Fitting a minibinder to an Enterococcus PTS EIIA domain

A protein surface that mixes nonpolar patches with charges of both signs poses a chemical problem: a binder must cover the patches without leaving polar groups cut off from both water and partners. The target here, a PTS EIIA type-2 domain-containing protein from Enterococcus, presents such a surface to a helical minibinder of 90 residues.

Target sequence: MMNDNFFQVFLDQPFKDKESIQRFIAEFANRAEAEELIALLKQREKVGNTMIAEHVILPHLESPKIKQSQVLLIRLADPLDFDGKTPEVQLIIAILLKSNESQEIKKQIAQFTRRLADDEFLEKLLTAENEAHFYQLLAENN

Starting binder: SLKERVQELIAELAQSPEGLEAIEIILFALILGTDEHKEEAKAALAEFAKENKKFAKEYKEIIKILDKIPLTAIPVEDVFKAIREKKKQQ

Modelled complex:
């Protein structure tokens, strides 16, 4: 599956466990290489928790197997304890970076990640009523 | 500690518009955690130190800390927390 859109938004998702979320992310990045990409996500977990704010985690990976660099924004229908020690997760922001990516795309990712330090921005993402509003918030420059 | 000092410097930079481009570069490197991205960040900060009189000292100090500790010693999660905590003190 080819995806040209930098931001990919998935609201009201029914995921109930970490494995299903990681498989979704990995298959979205590259279905044929999903098991390798899942392993990379699990390896990152060994370094530490990716919760960057209340209700928000930031899984991330870089691989030559990633077809296109993307930011996935997955908001859950119900809050989830992601791994038994990361409670009340509502928003998963997954950064997928293709190895040897252009400086322009790397800069776009960096600009987006700086915005994640803004509690007001995160609260707006957590409460956006629909995908159109969510994409509007992503498009606003801050 | 060096980890705590660099987190404090990053949090200070994040409160000023002049520091935001440096913060973007540093956060990107911390997220990806590779030596390649670390060296890219250090080079960019060195250029900023030449151009930005307001924070040149801070950029140079951050570069020196990054020469002494690995990126994995600076969890990106703790940096976000430090930025938010500093903002609340304002």
């Amino acid at each position: 599956m080819m995806n040209d859109n930098f931001f990919q938004v998935f609201l009201d998702q029914p995921f109930k466990d970490k494995e299903s979320i990681q498989r979704f992310i990995a298959e979205f990045a590259n279905r044929a290489e999903a098991e390798e990409l899942i392993a990379l996500l699990k390896q990152r977990e060994k370094v530490g928790n990716t919760m960057i704010a209340e209700h928000v985690i930031l899984p991330h990976l870089e691989s030559p197997k990633i077809k296109q660099s993307q930011v996935l924004l997955i908001r859950l229908a119900d809050p989830l304890d992601f791994d038994g020690k990361t409670p009340e997760v509502q928003l998963i922001i997954a950064i997928l970076l293709k190895s040897n990516e252009s400086q322009e795309i790397k800069k776009q990712i960096a600009q987006f990640t700086r915005r994640l330090a803004d509690d007001e921005f995160l609260e707006k993402l957590l409460t956006a009523e629909n995908e159109a509003h969510f994409y509007q918030l992503l498009a606003e420059n801050n | 500690s060096l980890k705590e000092r660099v987190q404090e410097l990053i949090a200070e930079l994040a409160q000023s518009p002049e520091g935001l481009e440096a913060i973007e570069i540093i956060l990107f490197a911390l997220i990806l955690g590779t030596d390649e991205h670390k060296e890219e960040a250090k080079a960019a900060l060195a250029e900023f130190a030449k151009e930005n009189k307001k924070f040149a000292k801070e950029y140079k100090e951050i570069i020196k800390i990054l020469d002494k500790i690995p990126l994995t010693a600076i969890p990106v999660e703790d940096v976000f927390k430090a930025i938010r905590e500093k903002k609340k003190q304002q």

All structures and binding effects described here come from computation rather than measurement. Each step alters the current lead, the best design so far.

1. I23W replaces a binder isoleucine with no steady target contact, and L32R a leucine resting on the target's Leu97, both in helix 2. Predicted binding is reduced. Trp23 meets target Arg114, which loses its salt bridge to binder Glu24. Arg32 pairs with target Glu62 but lies near the like-charged Lys106. Either disturbance could be responsible.

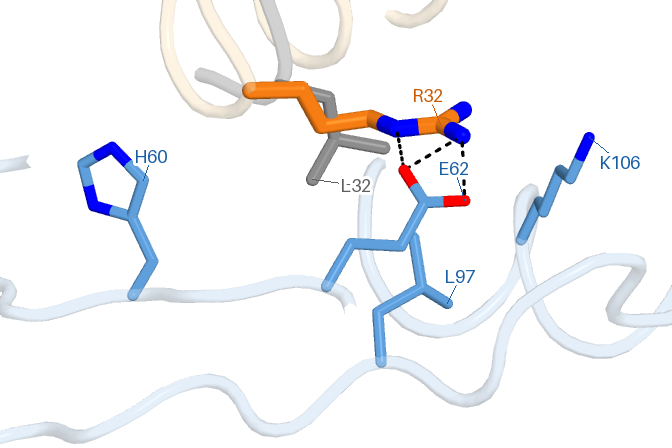
L32R beside target His60, Glu62, Leu97 and Lys106, with the old side chain gray, the new one orange and target residues blue. Dashes in these pictures mark polar contacts in a single prediction; the text goes by what most predictions agree on, which may be fewer bonds.

2. L32M alone exchanges the same leucine, against target Leu97, for methionine. The modelled interface improves, and this becomes the current lead. Met32 keeps that contact and also reaches the target's His60 and Glu62, probably because an unbranched, flexible chain follows the surface of these strands more closely.

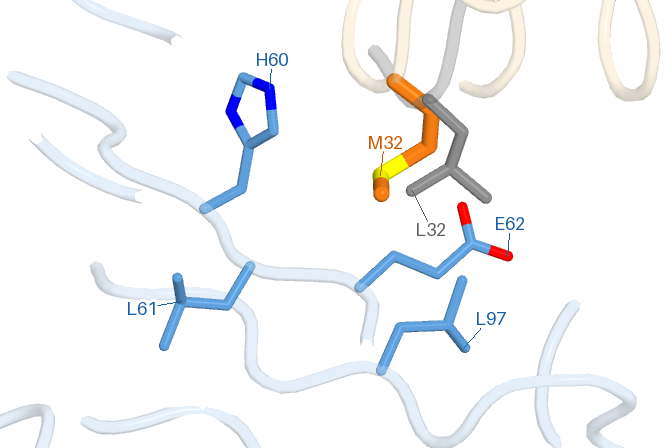
L32M with target His60, Leu61, Glu62 and Leu97.

3. M32L restores leucine at the target's strands. R84W, in helix 5, replaces an arginine that pairs with target Asp119 and hydrogen-bonds to the backbone of Ile52, Leu116 and Ala117. Predicted affinity decreases sharply. Leu32 touches only target His60, while Trp84 hydrogen-bonds to Asp119 without the salt bridge or backbone bonds. Those losses probably compound the cost of removing methionine.

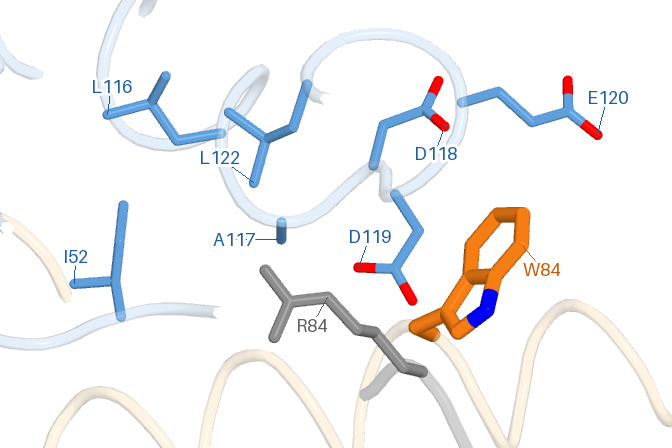
R84W near target Ile52, Leu116, Ala117 and Asp119.

4. E21T and E24Y remove two acids from helix 2: Glu21 pairs with target Lys107, and Glu24 with Arg114 while lying against Ala110 and Gln111. The modelled interaction gets much weaker. Tyr24 preserves the packing, but Thr21 has no steady partner and both salt bridges vanish. This basic stretch of target helix seems to favor some negative charge opposite it.

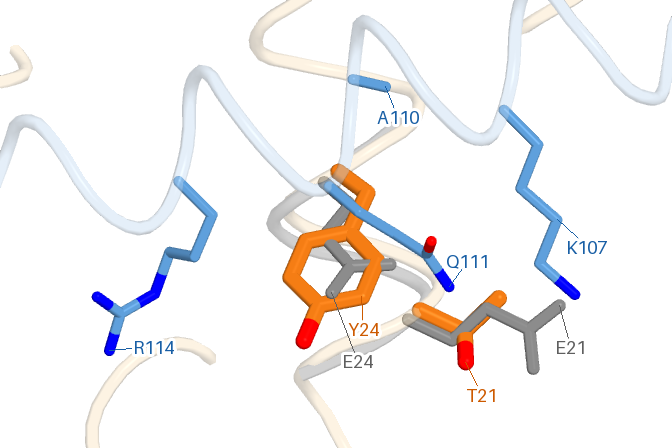
E24Y and E21T facing target Lys107, Ala110, Gln111 and Arg114.

5. R84K shortens the residue that engages target Asp119 and the nearby backbone, and K87L replaces a lysine paired with target Asp118. By the model, this variant is less likely to bind. Lys84 keeps the salt bridge but, of the backbone bonds, only that to Ile52, and Leu87 finds no steady contact. Lysine may be a poor substitute for arginine's broad array of hydrogen-bond donors, though the lost Asp118 pairing could also matter.

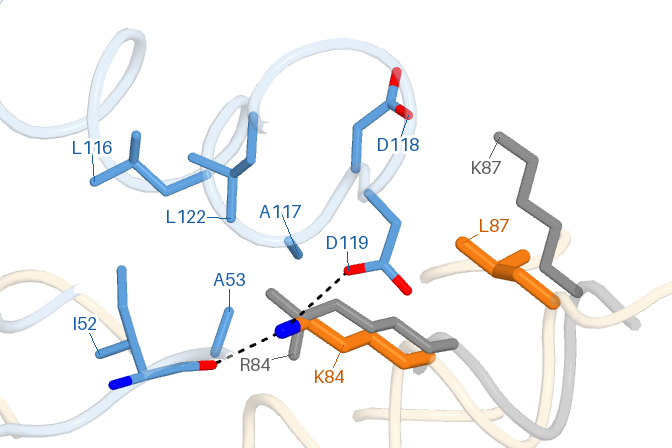
R84K and K87L with target Ile52, Ala117, Asp118 and Asp119.

6. L20D puts an acid where leucine leans on target Arg114, while E24A removes the acid already paired with that arginine. Predicted affinity increases, and both changes pass into the current lead. Asp20 takes over the salt bridge, and Ala24 sits against target Ala110. Moving the charge may serve Arg114 while letting the helices fit more comfortably, but neither change can be credited separately.

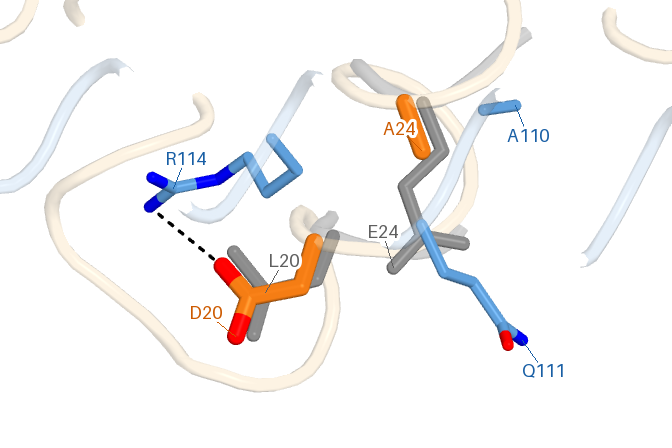
E24A and L20D opposite target Ala110, Gln111 and Arg114.

7. A24I enlarges the alanine on target Ala110, and F28E replaces a ring that covers the target's Lys106, Ile109 and Ala110. The modelled interface deteriorates. Ile24 extends to target Gln111 and Arg114, and Glu28 hydrogen-bonds to Gln103 but leaves Ile109 and Ala110. Binder Ile31 also loses its backbone bond to target His60. The added contacts apparently fail to offset these losses.

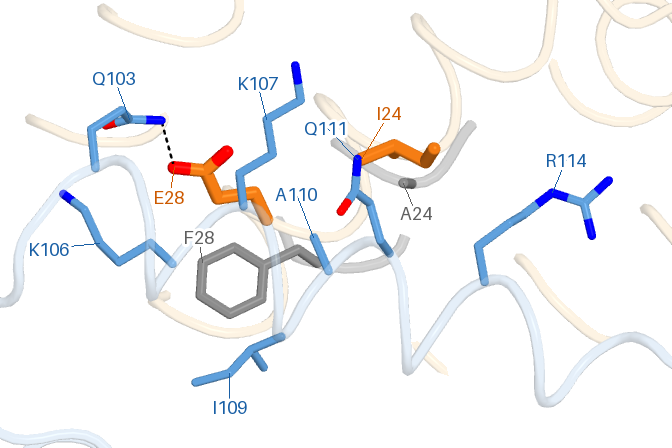
F28E and A24I along target Gln103, Lys106, Ile109, Ala110 and Arg114.

8. M32Q makes the residue on target His60, Glu62 and Leu97 polar, and K88R replaces a helix 5 lysine that only grazes target Asp119. Predicted binding is reduced. Arg88 gains a salt bridge to Asp119, and Gln32 hydrogen-bonds to His60 but leaves the other two strand residues. Losing methionine's wider packing may outweigh the new polar bonds.

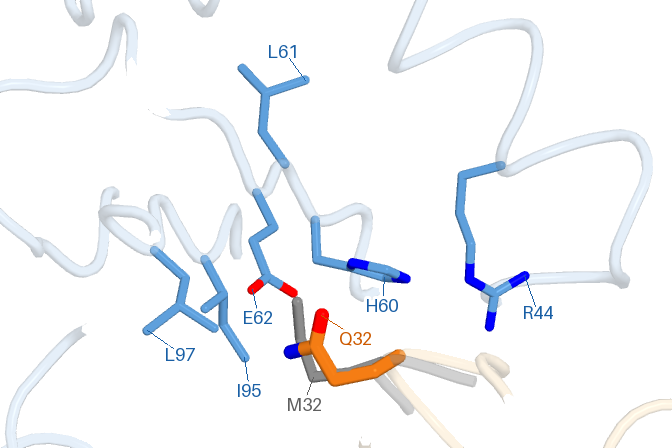
M32Q among target Arg44, His60, Glu62 and Leu97.

9. I25V trims a methyl group from a helix 2 residue that just brushes target Ala110. Predicted binding is essentially unchanged, and the current lead stays. Valine is equally peripheral, which suggests that the methyl group does little at the interface.

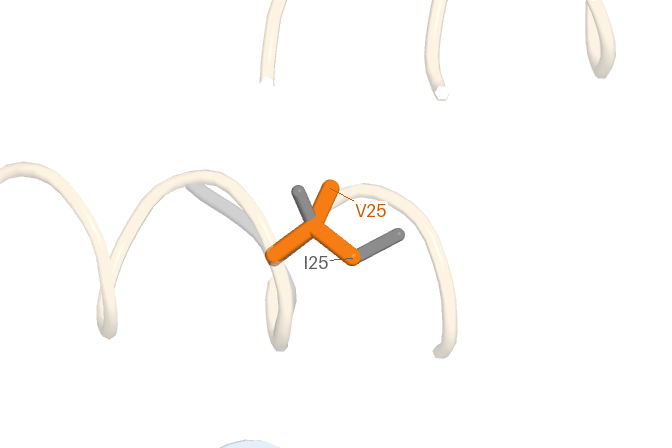
I25V, with no target residue near enough to be drawn.

10. A24L adds bulk against target Ala110, and R84I removes the arginine bonded to target Asp119 and the backbone of Ile52 and Leu116. The modelled interaction gets weaker. Leu24 spreads across the target helix, and binder Asp20 loses its salt bridge to Arg114. Ile84 touches target Ala117, Asp118 and Asp119, but its side chain cannot hydrogen-bond. Extra packing seems a poor exchange for the polar bonds.

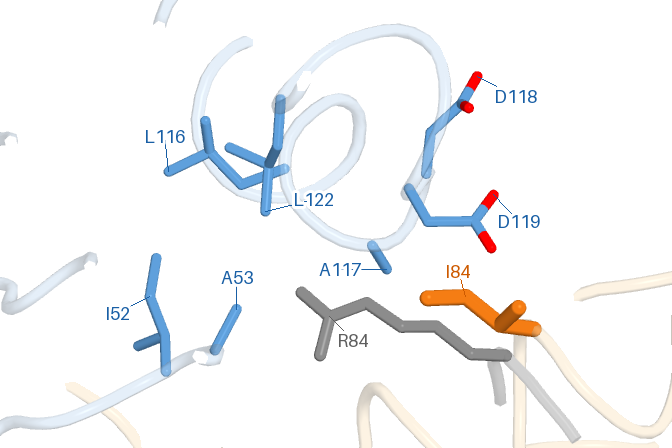
R84I beside target Ile52, Ala117, Asp118 and Asp119.

11. I23Q replaces an isoleucine that now rests on target Arg114, and F28E again removes the ring from target Lys106, Ile109 and Ala110. The design is far less likely to bind, by the model. Gln23 hardly reaches Arg114, while Glu28 hydrogen-bonds to target His60 and approaches the negative Glu62. Lost nonpolar contact and charge repulsion are both plausible causes.

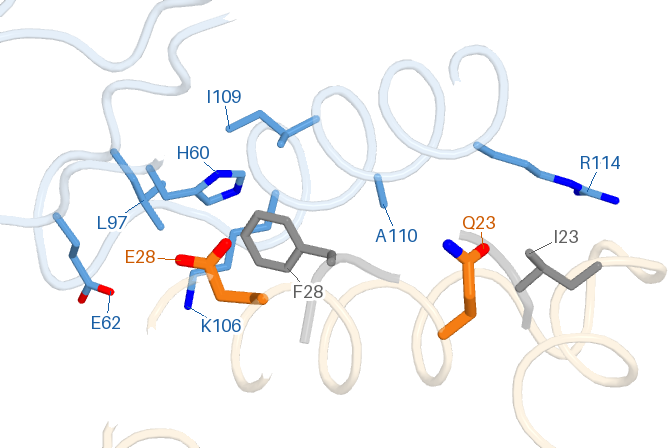
F28E and I23Q with target His60, Glu62, Ile109 and Arg114.

12. D20L removes the acid paired with target Arg114, and M32K puts a positive charge where methionine meets target His60, Glu62 and Leu97. Predicted affinity decreases greatly. The model cannot place this variant reliably on the target, so there are no trustworthy contacts to explain the result.

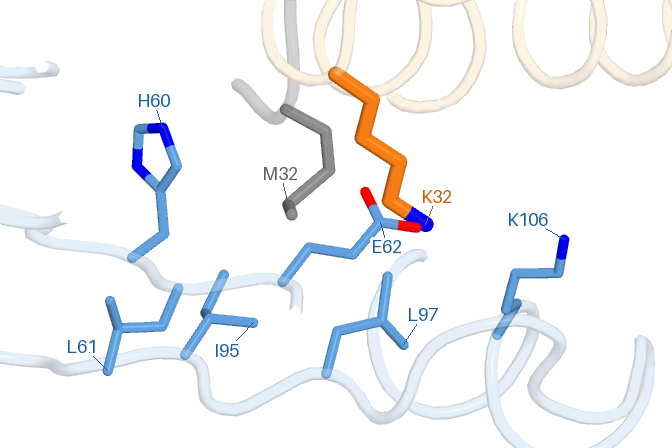
M32K, with the variant laid onto the earlier design's pose, near target His60, Glu62, Leu97 and Lys106.

13. D20E lengthens the acid paired with target Arg114, and F80I shrinks a helix 5 residue lying on target Ile52, Leu116 and Ala117. The modelled interface deteriorates markedly. Glu20 touches Arg114 without forming a salt bridge, and Ile80 falls short of Leu116. Each change preserves chemical class, so length and shape are the likely issue at one or both positions.

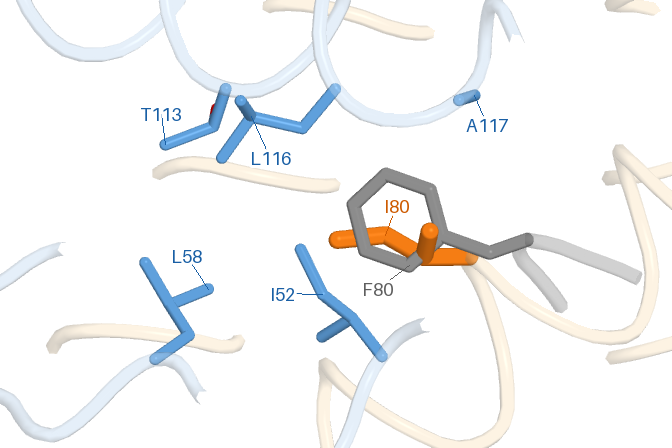
F80I against target Ile52, Leu116 and Ala117.

14. M32N puts a short amide in place of the methionine on target His60, Glu62 and Leu97, and T34R alters a loop residue with no steady partner. Predicted affinity stays about level, and neither change is kept. Asn32 hydrogen-bonds to His60 and Glu62, Arg34 pairs with Glu62, and binder Phe28 picks up Leu97. Together these may compensate for the missing methionine.

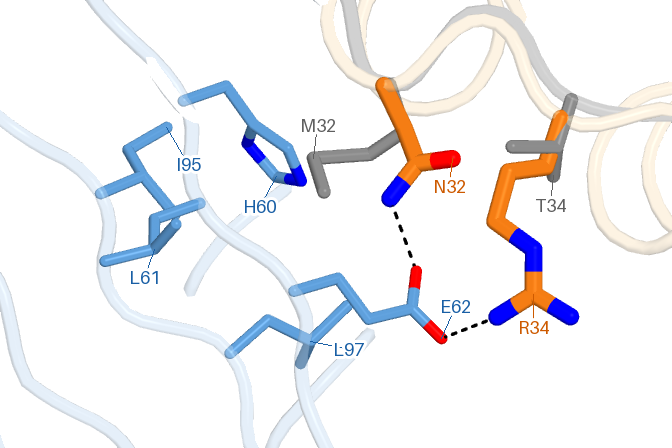
M32N and T34R beside target His60, Glu62 and Leu97.

15. I23Q alters the isoleucine on target Arg114, and R84K the arginine bonded to target Asp119 and the backbone of Ile52 and Leu116. Predicted binding is strongly reduced. Gln23 still touches Arg114 and Lys84 still pairs with Asp119, but the backbone bonds disappear. Charge alone again seems insufficient, although the glutamine may share the cost.

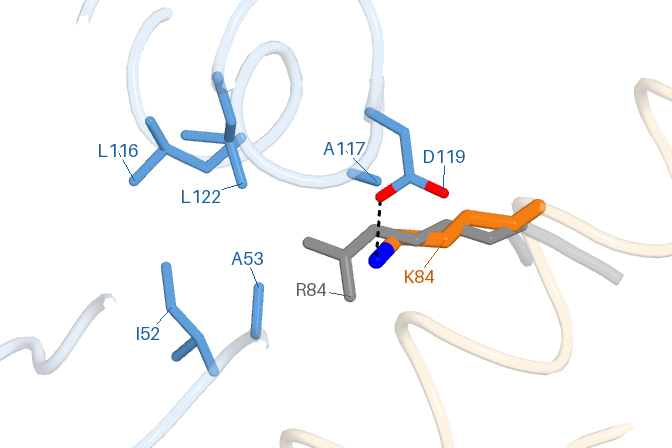
R84K near target Ile52, Leu116, Ala117 and Asp119.

16. I25V, at the fringe of target Ala110, now accompanies F80R, which replaces the ring on target Ile52, Leu116 and Ala117. The modelled interaction gets stronger, and both changes enter the current lead. Arg80 retains the Ala117 contact, pairs with target Asp119 and hydrogen-bonds to the backbone of Ile52 and Leu116, while binder Arg84 gives up its Ile52 bond. Val25 remains peripheral and was neutral alone, so the gain probably comes from Arg80.

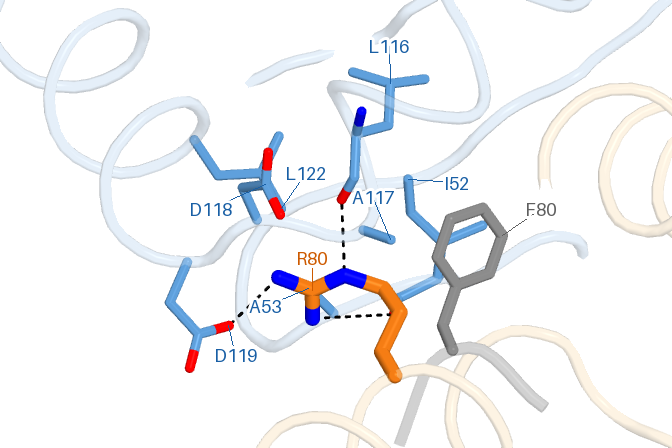
F80R among target Ile52, Leu116, Ala117 and Asp119.

17. Q15M alters a helix 1 residue with no steady target contact, and H37Y a helix 3 histidine hydrogen-bonded to target Glu62. By the model, binding is about as likely as before, so the current lead stands. Met15 remains uninvolved. Tyr37 keeps the hydrogen bond and adds contact with target Lys106, while binder Met32 loses Leu97, effects that may cancel.

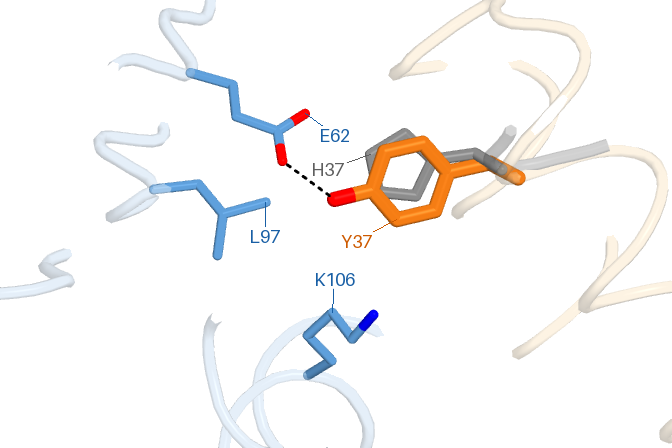
H37Y with target Glu62, Leu97 and Lys106.

18. A24D places an acid where alanine sits against target Ala110. Predicted affinity decreases steeply. Asp24 touches target Ala110 and Gln111 and forms a salt bridge with Arg114, so its contacts alone do not explain the drop. Stripping water from a short carboxylate may cost more than the bridge returns, especially with binder Asp20 already serving that arginine.

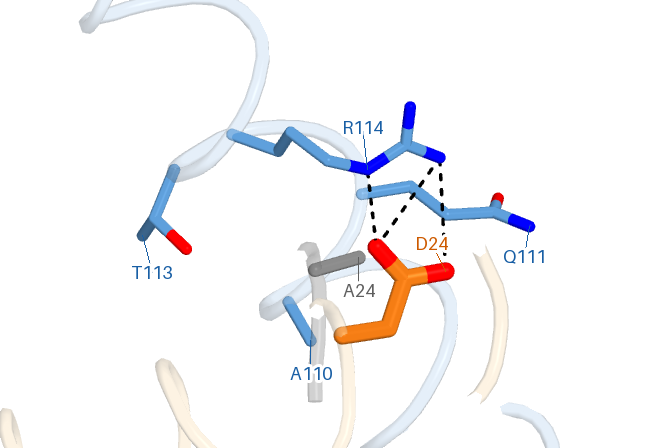
A24D facing target Ala110, Gln111, Thr113 and Arg114.

The best design overall is the lead from step 16, carrying L20D, E24A, I25V, L32M and F80R. Its predicted binding is greatly improved over the start, and its interface is modelled with confidence.

Final binder: SLKERVQELIAELAQSPEGDEAIAVILFALIMGTDEHKEEAKAALAEFAKENKKFAKEYKEIIKILDKIPLTAIPVEDVRKAIREKKKQQ

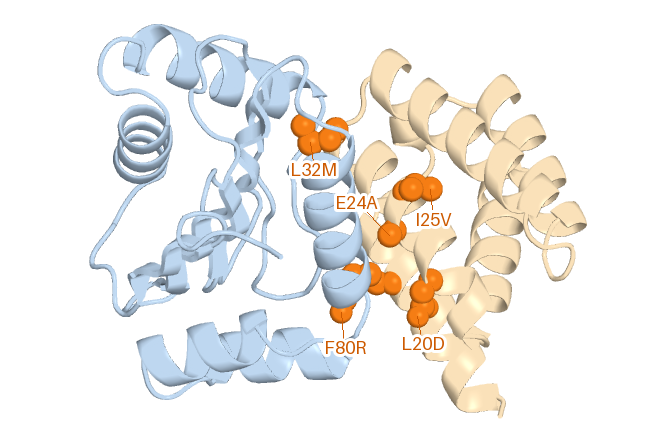
The whole final complex, with the target pale blue, the binder pale orange and side chains that differ from the start as orange spheres.

Along the target's basic helix, the predictions favor a nonpolar binder face bordered by acids. Binder Asp20, Glu21 and Glu40 pair with target Arg114, Lys107 and Lys106 respectively, while binder Ile23, Leu27, a small Ala24 and an aromatic Phe28 supply the packing. At the target's strands they favor binder Ile31, whose backbone bonds to His60, and a flexible Met32 reaching Leu97, although Asn32 combined with Arg34 does about as well. Histidine or tyrosine at binder position 37 can hydrogen-bond to target Glu62.

Near target Asp119, the predictions favor arginines at binder positions 80 and 84, which together offer positive charge and hydrogen bonds to the target backbone. They disfavor aspartate at position 24 beside Asp20. Judging only from paired changes, they also argue against bulky residues at 24, glutamate at 28, a positive charge at 32 and replacing Arg84.